Swaps in a nanobody against the RusA endodeoxyribonuclease

The target was the crossover junction endodeoxyribonuclease RusA from Pseudoalteromonas.

Target sequence: MINLTLPYPPTVNHYWKSTVKRVAGNKGRVITRVSDEGKAFAEQVFWLVREQKAHKKLKADLKLVIHIYVPDRRRRDIDNLSKSLFDAMQKAGVYEDDTQIKDYRMIHSGIVKGGKVTLSIEEI

Starting nanobody, numbered sequentially along the chain: QVQLVETGGGLVQAGGSLRLSCAASGNISGIALMGWFRQAPGKQRELVAAIDSSGDADYADSVKGRFTISRDNTKGSVYLQMNSLKPEDTAVYYCAALVKITDPIYKTYWGRGTQVTVSS

Predicted complex (target, then binder):
């Protein structure tokens, strides 16, 4: 079992950025890439995963329990954080591929200045 | 507050070696990890190597076996020995320190960078 404490993730729409690139003729093509905010978050996750000794490159199927601590009292959806968090953890080398996550829970767990998430990661 | 100063960059031929040094000053007791990042023109900044206070090191795949990171906790210094250098190693190299501010908040401090240029 791996336990992690990480910063509050950007929402999926803030982590990923879509742009239109011209291709042959007049057609546009949508290209999706990680935004500057997403890159900053992924970099911090990379550091913290190593600081917390969670760089395990797990290969098994995974079950996650995720406690979300929001940064303030504003209304916030927590269901749009998972893709950013999972992609950043994959890039940091917690597991090889986020498709290994077969079961996860996201639990609103309170308010902490600056926000955070805590995770337990269990091989199934 | 932590200030980081890099030294040891320069021009070297492919196959050569360089040793980068980084000195930390200020409140260095809170430094959890130190490391080196690099950024080539038009590319994203990427981790090269990181080392914790116990001396456990981690390396990017592209440098593993060629680069060695080491750390002096009492001086707050970190070093990068770069061997078998390749033109693709050409970049600005940044020293970085991860500092615990207050649980759960961390901050990364960056040096100004030192240029490493590897000619073919």
């Amino acid at each position: 079992m791996i336990n992690l404490t990480l910063p509050y993730p950007p929402t999926v729409n803030h982590y990923w950025k879509s742009t239109v690139k011209r291709v042959a003729g007049n057609k546009g093509r949508v290209i999706t890439r990680v935004s500057d905010e997403g890159k900053a978050f992924a970099e911090q996750v990379f550091w913290l995963v190593r600081e917390q000794k969670a760089h395990k490159k797990l290969k098994a199927d995974l079950k996650l329990v995720i406690h979300i601590y929001v940064p303030d009292r504003r209304r916030r959806d927590i269901d749009n954080l998972s893709k950013s968090l999972f992609d950043a953890m994959q890039k940091a080398g917690v597991y090889e591929d986020d498709t290994q996550i077969k079961d996860y829970r996201m639990i609103h767990s309170g308010i902490v200045k600056g926000g955070k998430v805590t995770l337990s990661i269990e091989e199934i | 507050q932590v200030q980081l100063v890099e030294t040891g960059g320069g021009l070297v031929q492919a196959g050569g070696s360089l040793r980068l040094s980084c000195a930390a000053s200020g409140n260095i007791s809170g430094i959890a990890l130190m490391g080196w990042f690099r950024q080539a023109p038009g590319k994203q900044r990427e981790l090269v190597a990181a080392i914790d206070s116990s001396g456990d090191a981690d390396y990017a795949d592209s440098v593993k076996g060629r680069f060695t990171i080491s750390r002096d906790n009492t001086k707050g210094s970190v070093y990068l020995q770069m061997n078998s250098l390749k033109p693709e190693d050409t970049a600005v190299y940044y020293c970085a320190a991860l500092v615990k501010i207050t649980d759960p908040i961390y901050k990364t401090y960056w040096g100004r960078g030192t240029q490493v240029t590897v000619s073919s």

All structures and outcomes here were computed, and none has been checked by experiment.

The first candidate combined Leu33→Ile in CDR1 with Ala96→Met and Leu98→Ile in CDR3. Under these swaps, predicted affinity moved downward. All three original residues had rested against Trp47 on a target helix, and Leu33 also reached the target's Arg50 and Glu51. The candidate could not be placed reliably, so its contacts were unknown. Extra bulk or altered branching may have spoiled the fit around the tryptophan. The starting design remained the parent.

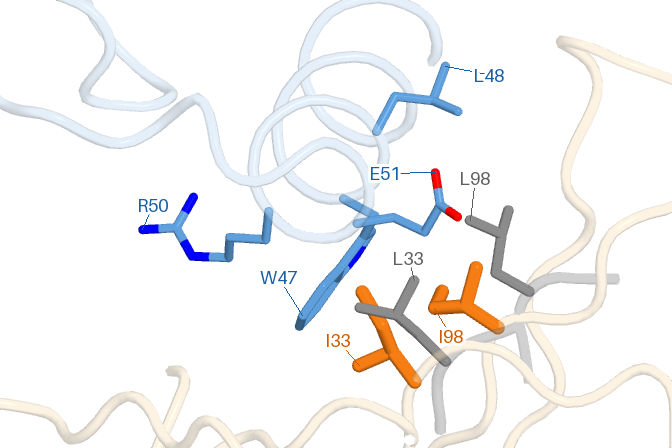
Leu33→Ile and Leu98→Ile near target Trp47, Leu48, Arg50 and Glu51, with old side chains in gray, new ones in orange and target residues in blue. Dashes in these pictures mark polar contacts in a single prediction; the text follows the consensus of the predictions, so the two can differ.

Next came Gly35→Tyr in CDR1 and Ala50→Trp in CDR2. Predicted affinity following these swaps turned out much lower. The glycine and alanine had only grazed the target's Trp47, and the candidate had no dependable pose. Such light contact could look like room to fill, but there was probably too little space for two large rings.

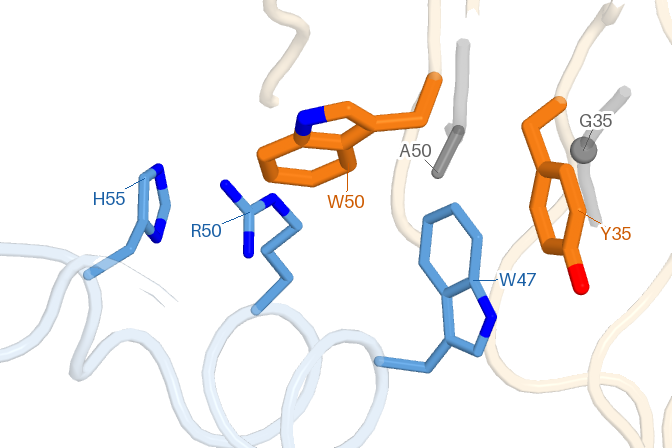
Gly35→Tyr and Ala50→Trp with target Trp47, Arg50 and His55.

Asp52→Gln and Asp56→Trp in CDR2 were tried with Ala96→Val. The set seemed to hurt predicted binding badly. Both aspartates had formed salt bridges with the target's Lys53, which neutral side chains cannot do, and valine added branching beside the target's Trp47. Either change could have mattered, but the candidate's placement was too uncertain to tell.

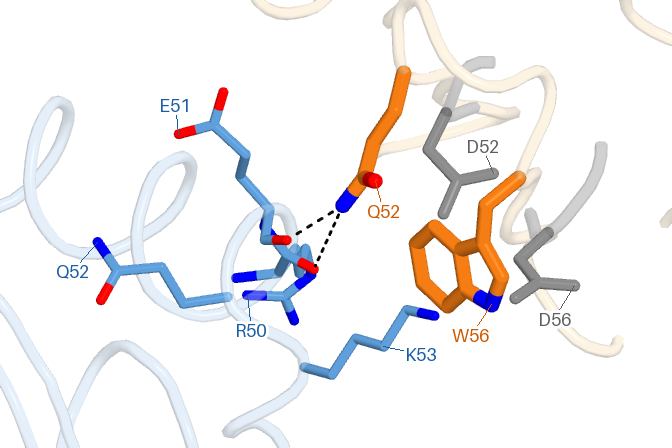
Asp52→Gln and Asp56→Trp with target Arg50, Glu51 and Lys53.

Under Ala50→Trp paired with Asp103→Gln in CDR3, modelled affinity fell. Asp103 had made only glancing contact with the target's Lys116, and no trustworthy pose emerged. Both candidates carrying tryptophan at binder position 50 had now lost ground, which suggested crowding near the target's Trp47, although that swap was not tested alone.

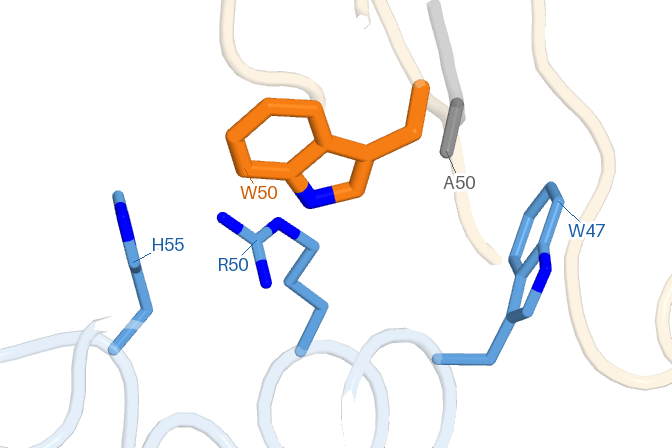
Ala50→Trp with target Trp47, Arg50 and His55.

Another candidate joined Leu33→Met to the CDR3 swaps Asp103→Pro and Pro104→Asn. Predicted affinity turned out much higher, and this design became the parent. Met33 still lay against the target's Trp47 and Glu51, though no longer Arg50. Asn104 kept the proline's contact with the target's Lys116 and added a hydrogen bond to the backbone of Lys113, in a target loop that Pro103 brushed.

Elsewhere, the binder's Ile105 settled against target Gly114, Thr108 hydrogen-bonded to target Trp47, and Asp56 packed against target Lys53. The salt bridge from framework Arg45 to target Glu43 disappeared. Shifting the proline by one position may have reshaped CDR3 to suit the target loop, but the credit belonged to the three swaps together.

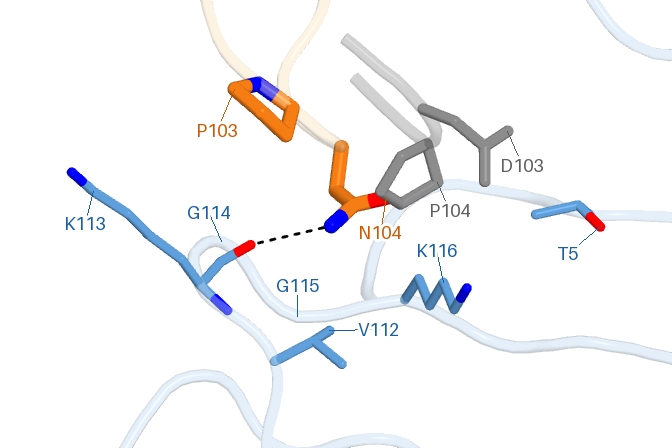
Asp103→Pro and Pro104→Asn beside the target stretch from Val112 to Lys116.

Lys100→Gln, made alone in CDR3, seemed to hurt predicted binding. Neither side chain held a steady contact with the target, so the contacts did not explain the drop. The lysine stayed.

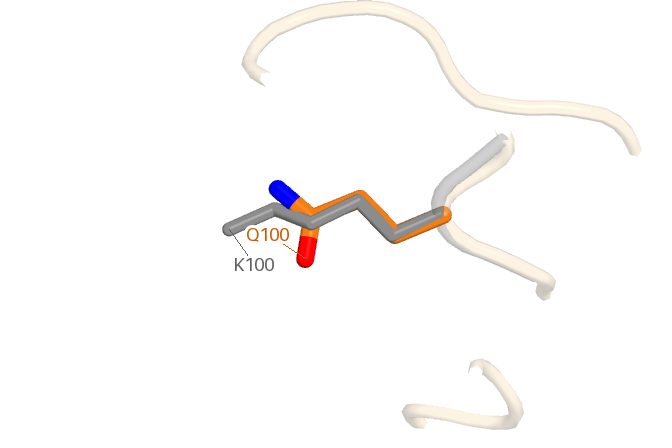
Lys100→Gln, with no target residue near enough to be drawn.

Under Ala32→Arg in CDR1, together with Asn104→Val and Thr108→Met in CDR3, predicted affinity moved sharply downward. Arg32 formed a salt bridge with the target's Glu51, which alanine had only skimmed, and the bridge from binder Arg45 to target Glu43 returned. Val104 lay against the target's Val112, Gly114 and Lys116 but lost the hydrogen bond to the Lys113 backbone. Met108 likewise kept contact with the target's Trp47 without threonine's hydrogen bond. Those polar links may have been worth more than the new salt bridges.

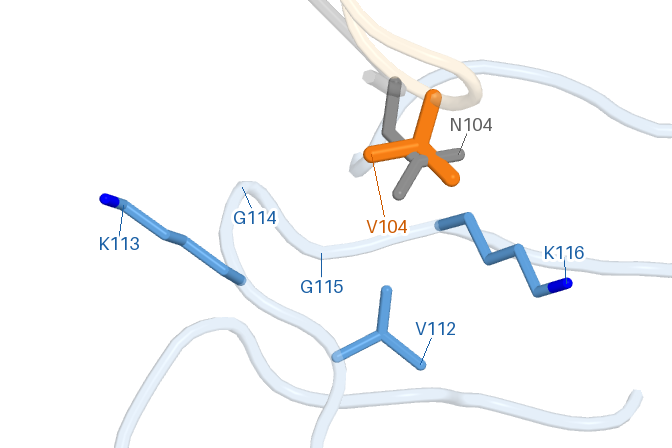
Asn104→Val with the target residues from Val112 to Lys116.

Gly35→Ala was then combined with Leu98→Met. Computed affinity came out far lower. The added methyl at binder position 35 pressed against the target's Trp47, while Met98 kept that tryptophan but exchanged target Leu48 for Glu51. The binder's Lys100 gained a salt bridge to the same glutamate. However, Asn104 lost its hydrogen bond to target Lys113, Ile105 left target Gly114, and Asp56 stopped packing against target Lys53. Small changes around the tryptophan appeared to have unsettled contacts farther away.

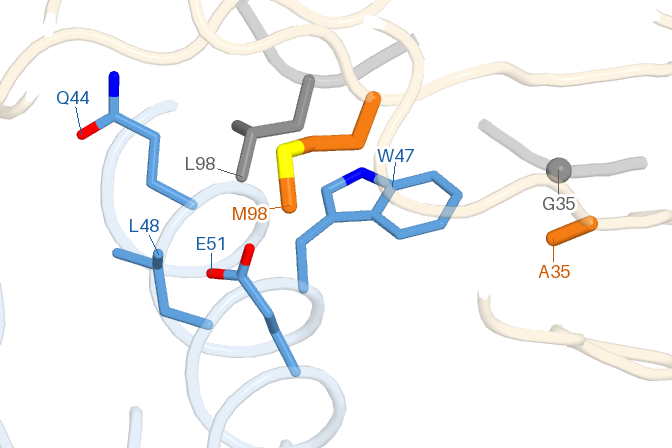
Gly35→Ala and Leu98→Met with target Gln44, Trp47, Leu48 and Glu51.

The single swap Ala96→Tyr seemed to hurt predicted binding severely. Alanine had sat directly against the target's Trp47, and with tyrosine the nanobody found no reliable placement. Here the loss could be assigned to one position. The likeliest reading was that the ring needed space already occupied by the tryptophan.

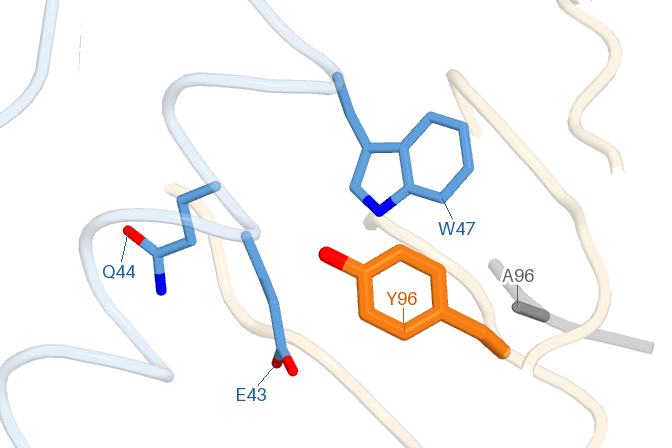
Ala96→Tyr with target Glu43, Gln44 and Trp47.

Under the CDR2 swaps Asp52→Gly and Asp58→Thr, made with Ala96→Val, modelled affinity dropped steeply. Gly52 lost the salt bridge to the target's Lys53. Asp58 had bridged to the target's Arg50 and rested against His55, whereas threonine merely grazed the arginine. Val96 still met the target's Trp47 and binder Ala50 now packed there too, but Thr108 lost both its packing and its hydrogen bond to that ring. Removing acids from a positively charged patch was a plausible cost, though the valine may have contributed.

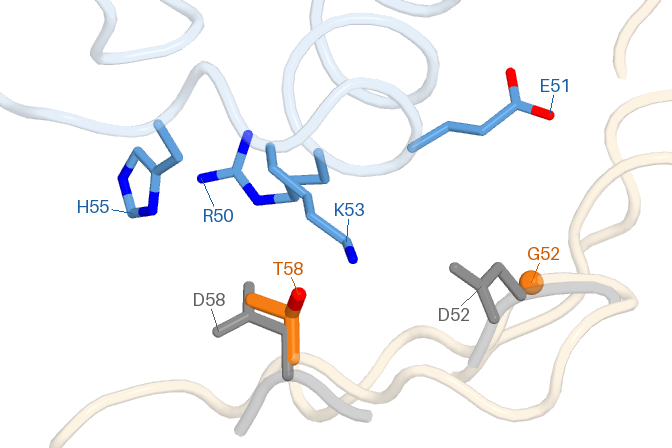
Asp52→Gly and Asp58→Thr with target Arg50, Lys53 and His55.

Ala96→Ser, Ala97→Ile and Tyr106→Lys were tried together in CDR3. Predicted affinity following them turned out lower. Ser96 added a hydrogen bond to the target's Trp47, binder Ala50 packed on that ring, and position 97 remained at its fringe. Tyr106 had lain against the target's Gln44 and Leu48, with a backbone hydrogen bond to Gln44. Lysine kept Leu48 and formed a salt bridge with target Glu51, but gave up Gln44. Among other losses, the binder's Leu98 left target Leu48 and Asn104 lost its bond to target Lys113. The new polar contacts apparently did not make up for a disturbed CDR3.

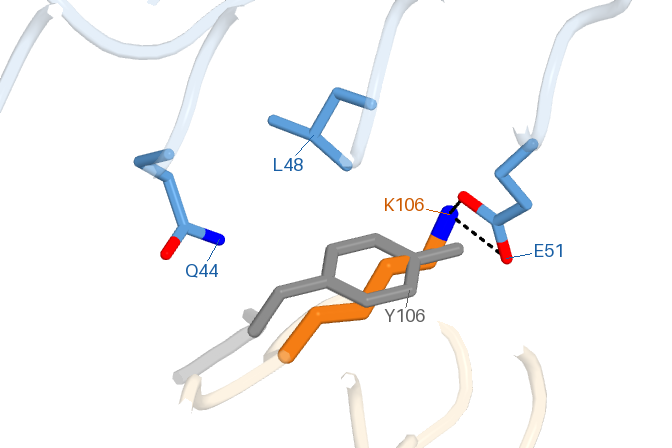
Tyr106→Lys with target Gln44, Leu48 and Glu51, the old binder laid onto the new pose.

Thr108→Trp on its own seemed to do great harm to predicted binding. Threonine had both touched and hydrogen-bonded to the target's Trp47, and the candidate gave no credible pose. As with the earlier methionine, the replacement was larger and had no hydroxyl, which suggested that a compact polar side chain suited this site.

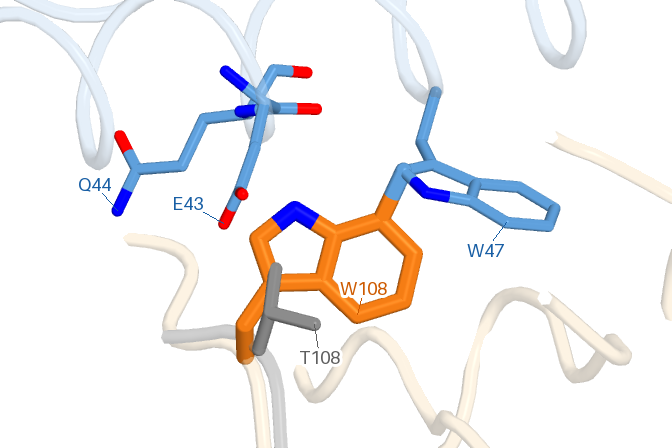
Thr108→Trp with target Glu43, Gln44 and Trp47.

Under Ala97→Pro and Leu98→Tyr, predicted affinity moved far downward. Pro97 lost alanine's faint contact with the target's Trp47, and Tyr98 kept the tryptophan but not target Leu48. The binder's Ala96 also came away from Trp47, Asn104 lost its bond to target Lys113, and Ile105 left target Gly114. Proline restricts the backbone and lacks an amide hydrogen, so it may have distorted the base of CDR3. The bulkier tyrosine could equally have displaced the loop.

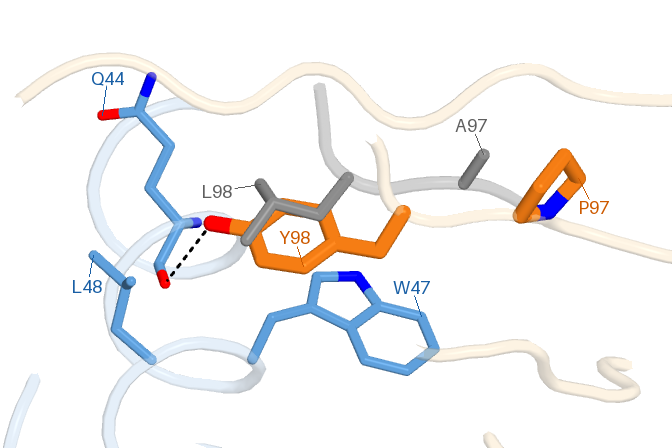
Ala97→Pro and Leu98→Tyr with target Gln44, Trp47 and Leu48.

Ala57→Gly in CDR2 was paired with Ile101→Leu in CDR3. Predicted affinity turned out higher, and this candidate became the parent. Neither position touched the target steadily before or after. The binder's framework Leu47 gained contact with target Arg50, while Asp56 stopped packing against target Lys53. A subtle change in loop shape was possible, but the contacts offered no clear explanation.

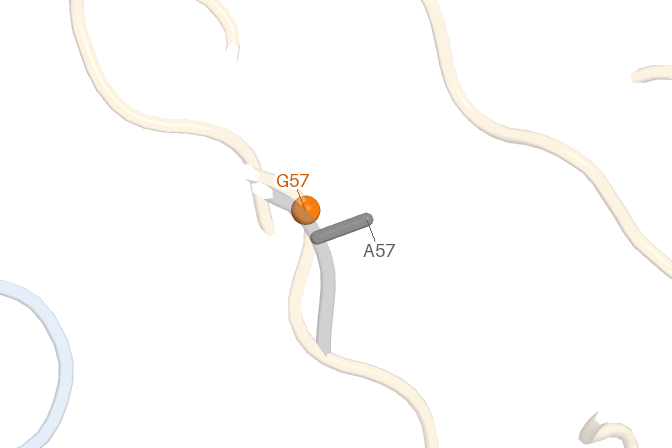
Ala57→Gly, with no target residue near enough to be drawn.

Lys107→Arg in CDR3 seemed not to matter for predicted binding. The swap preserved the positive charge at a position where neither residue engaged the target steadily, which fitted the flat result. The parent was kept.

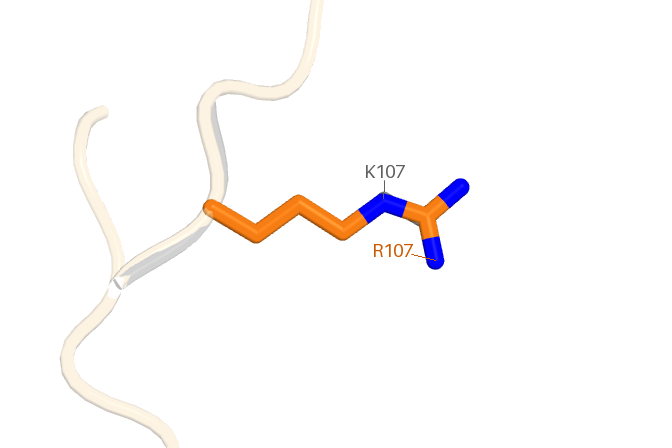
Lys107→Arg, with no target residue near enough to be drawn.

Under Met34→Leu in CDR1 and Tyr106→Gln, computed affinity fell a long way. Binder position 34 only skimmed the target's Trp47 in either form. In this parent, Tyr106 spanned the target's Pro7, Gln44 and Leu48 and made its backbone hydrogen bond to Gln44, whereas glutamine retained only Leu48. The binder's Asp58 lost a hydrogen bond to target His55 and Asn104 came off target Lys116, while Lys100 gained a salt bridge to target Glu51. Losing the broad aromatic surface seemed the likelier cause, though the two swaps were not separated.

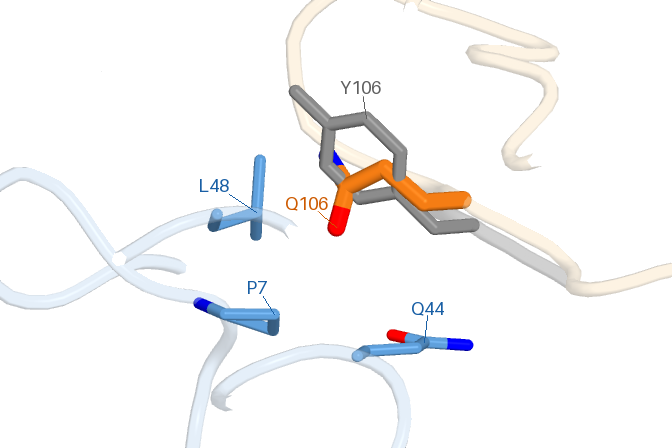
Tyr106→Gln with target Pro7, Gln44 and Leu48.

Ala50→Ile, Ile105→Ala and Tyr106→Arg came next. Predicted affinity following them was much lower. Ile50 made fuller contact than alanine, reaching the target's Phe46, Trp47 and Arg50, but the binder's Leu47 lost its contact with that arginine. Ala105 no longer reached target Gly114. Arg106 behaved much like the earlier lysine, keeping target Leu48 and bridging to Glu51 while leaving Pro7 and Gln44. Again the binder's Leu98 parted from target Leu48 and Asn104 lost its bond to target Lys113. The added packing and charge pairing apparently could not offset the loosened CDR3.

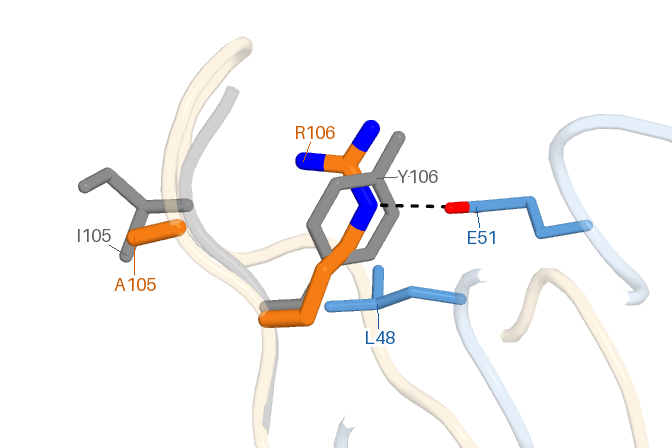
Ile105→Ala and Tyr106→Arg with target Leu48 and Glu51, the old binder laid onto the new pose.

Ala32→Asn, made alone in CDR1, seemed to help predicted binding, and the swap was kept. Alanine had only grazed the target's Glu51, whereas asparagine hydrogen-bonded to it with no other contact changes noted. An amide is a good donor to a carboxylate, and this bond probably accounted for the gain. Arginine had also reached the glutamate from here, but its two accompanying swaps prevented a fair comparison.

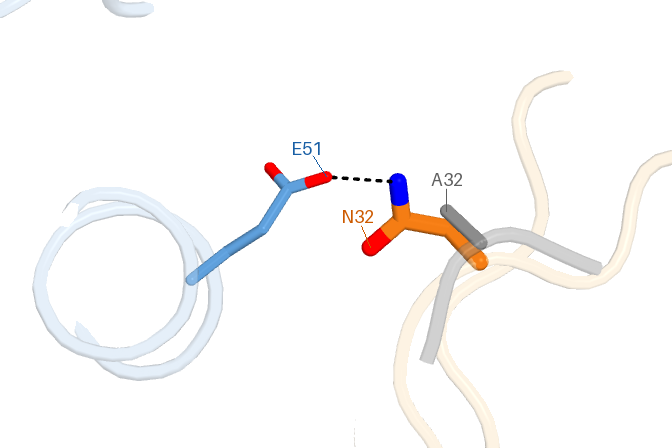
Ala32→Asn with target Glu51.

That candidate was the best overall, carrying Ala32→Asn, Leu33→Met, Ala57→Gly, Ile101→Leu, Asp103→Pro and Pro104→Asn. It was predicted to bind far better than the starting nanobody, and its interface was modelled with confidence.

Final sequence: QVQLVETGGGLVQAGGSLRLSCAASGNISGINMMGWFRQAPGKQRELVAAIDSSGDGDYADSVKGRFTISRDNTKGSVYLQMNSLKPEDTAVYYCAALVKLTPNIYKTYWGRGTQVTVSS

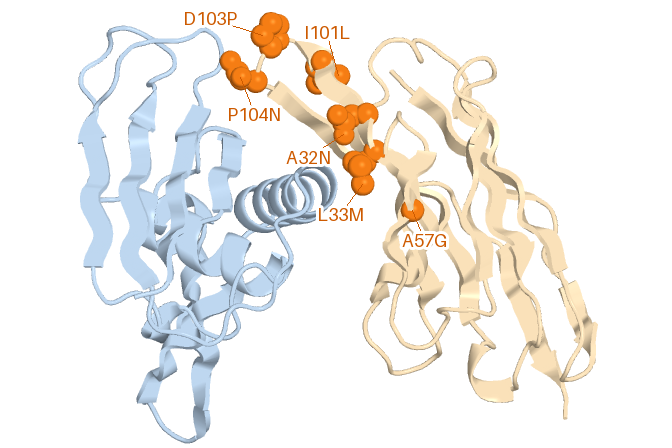
The whole final complex, with the target in pale blue, the binder in pale orange and side chains that differ from the start as orange spheres.

For this target, the predictions favored a close fit around Trp47 and its helix. On the binder, that meant hydrophobic side chains at Met33 and Leu98, a small one at Ala96 and a compact hydrogen-bonding one at Thr108, with framework Phe37 and Leu47 covering the target's Phe46. They also favored an aromatic Tyr106 across the target's Pro7, Gln44 and Leu48. Around this core, the preferred design placed acids at Asp52 and Asp58 opposite the target's Lys53 and Arg50, and an amide at Asn32 opposite its Glu51. It held the target loop through Asn104, bonded to the Lys113 backbone, and Ile105, resting on Gly114.

The predictions argued against large rings at binder positions 96 and 108, and against replacing Lys100 with glutamine despite its lack of steady contact. On the weaker evidence of combined swaps, they also disfavored enlarging Gly35 or Ala50, replacing Leu98 or Tyr106, and removing the CDR2 acids. New salt bridges to the target's Glu51 appeared only in candidates that fared worse and had given up other CDR3 contacts, so the predictions favored adding a contact while leaving the existing fit intact.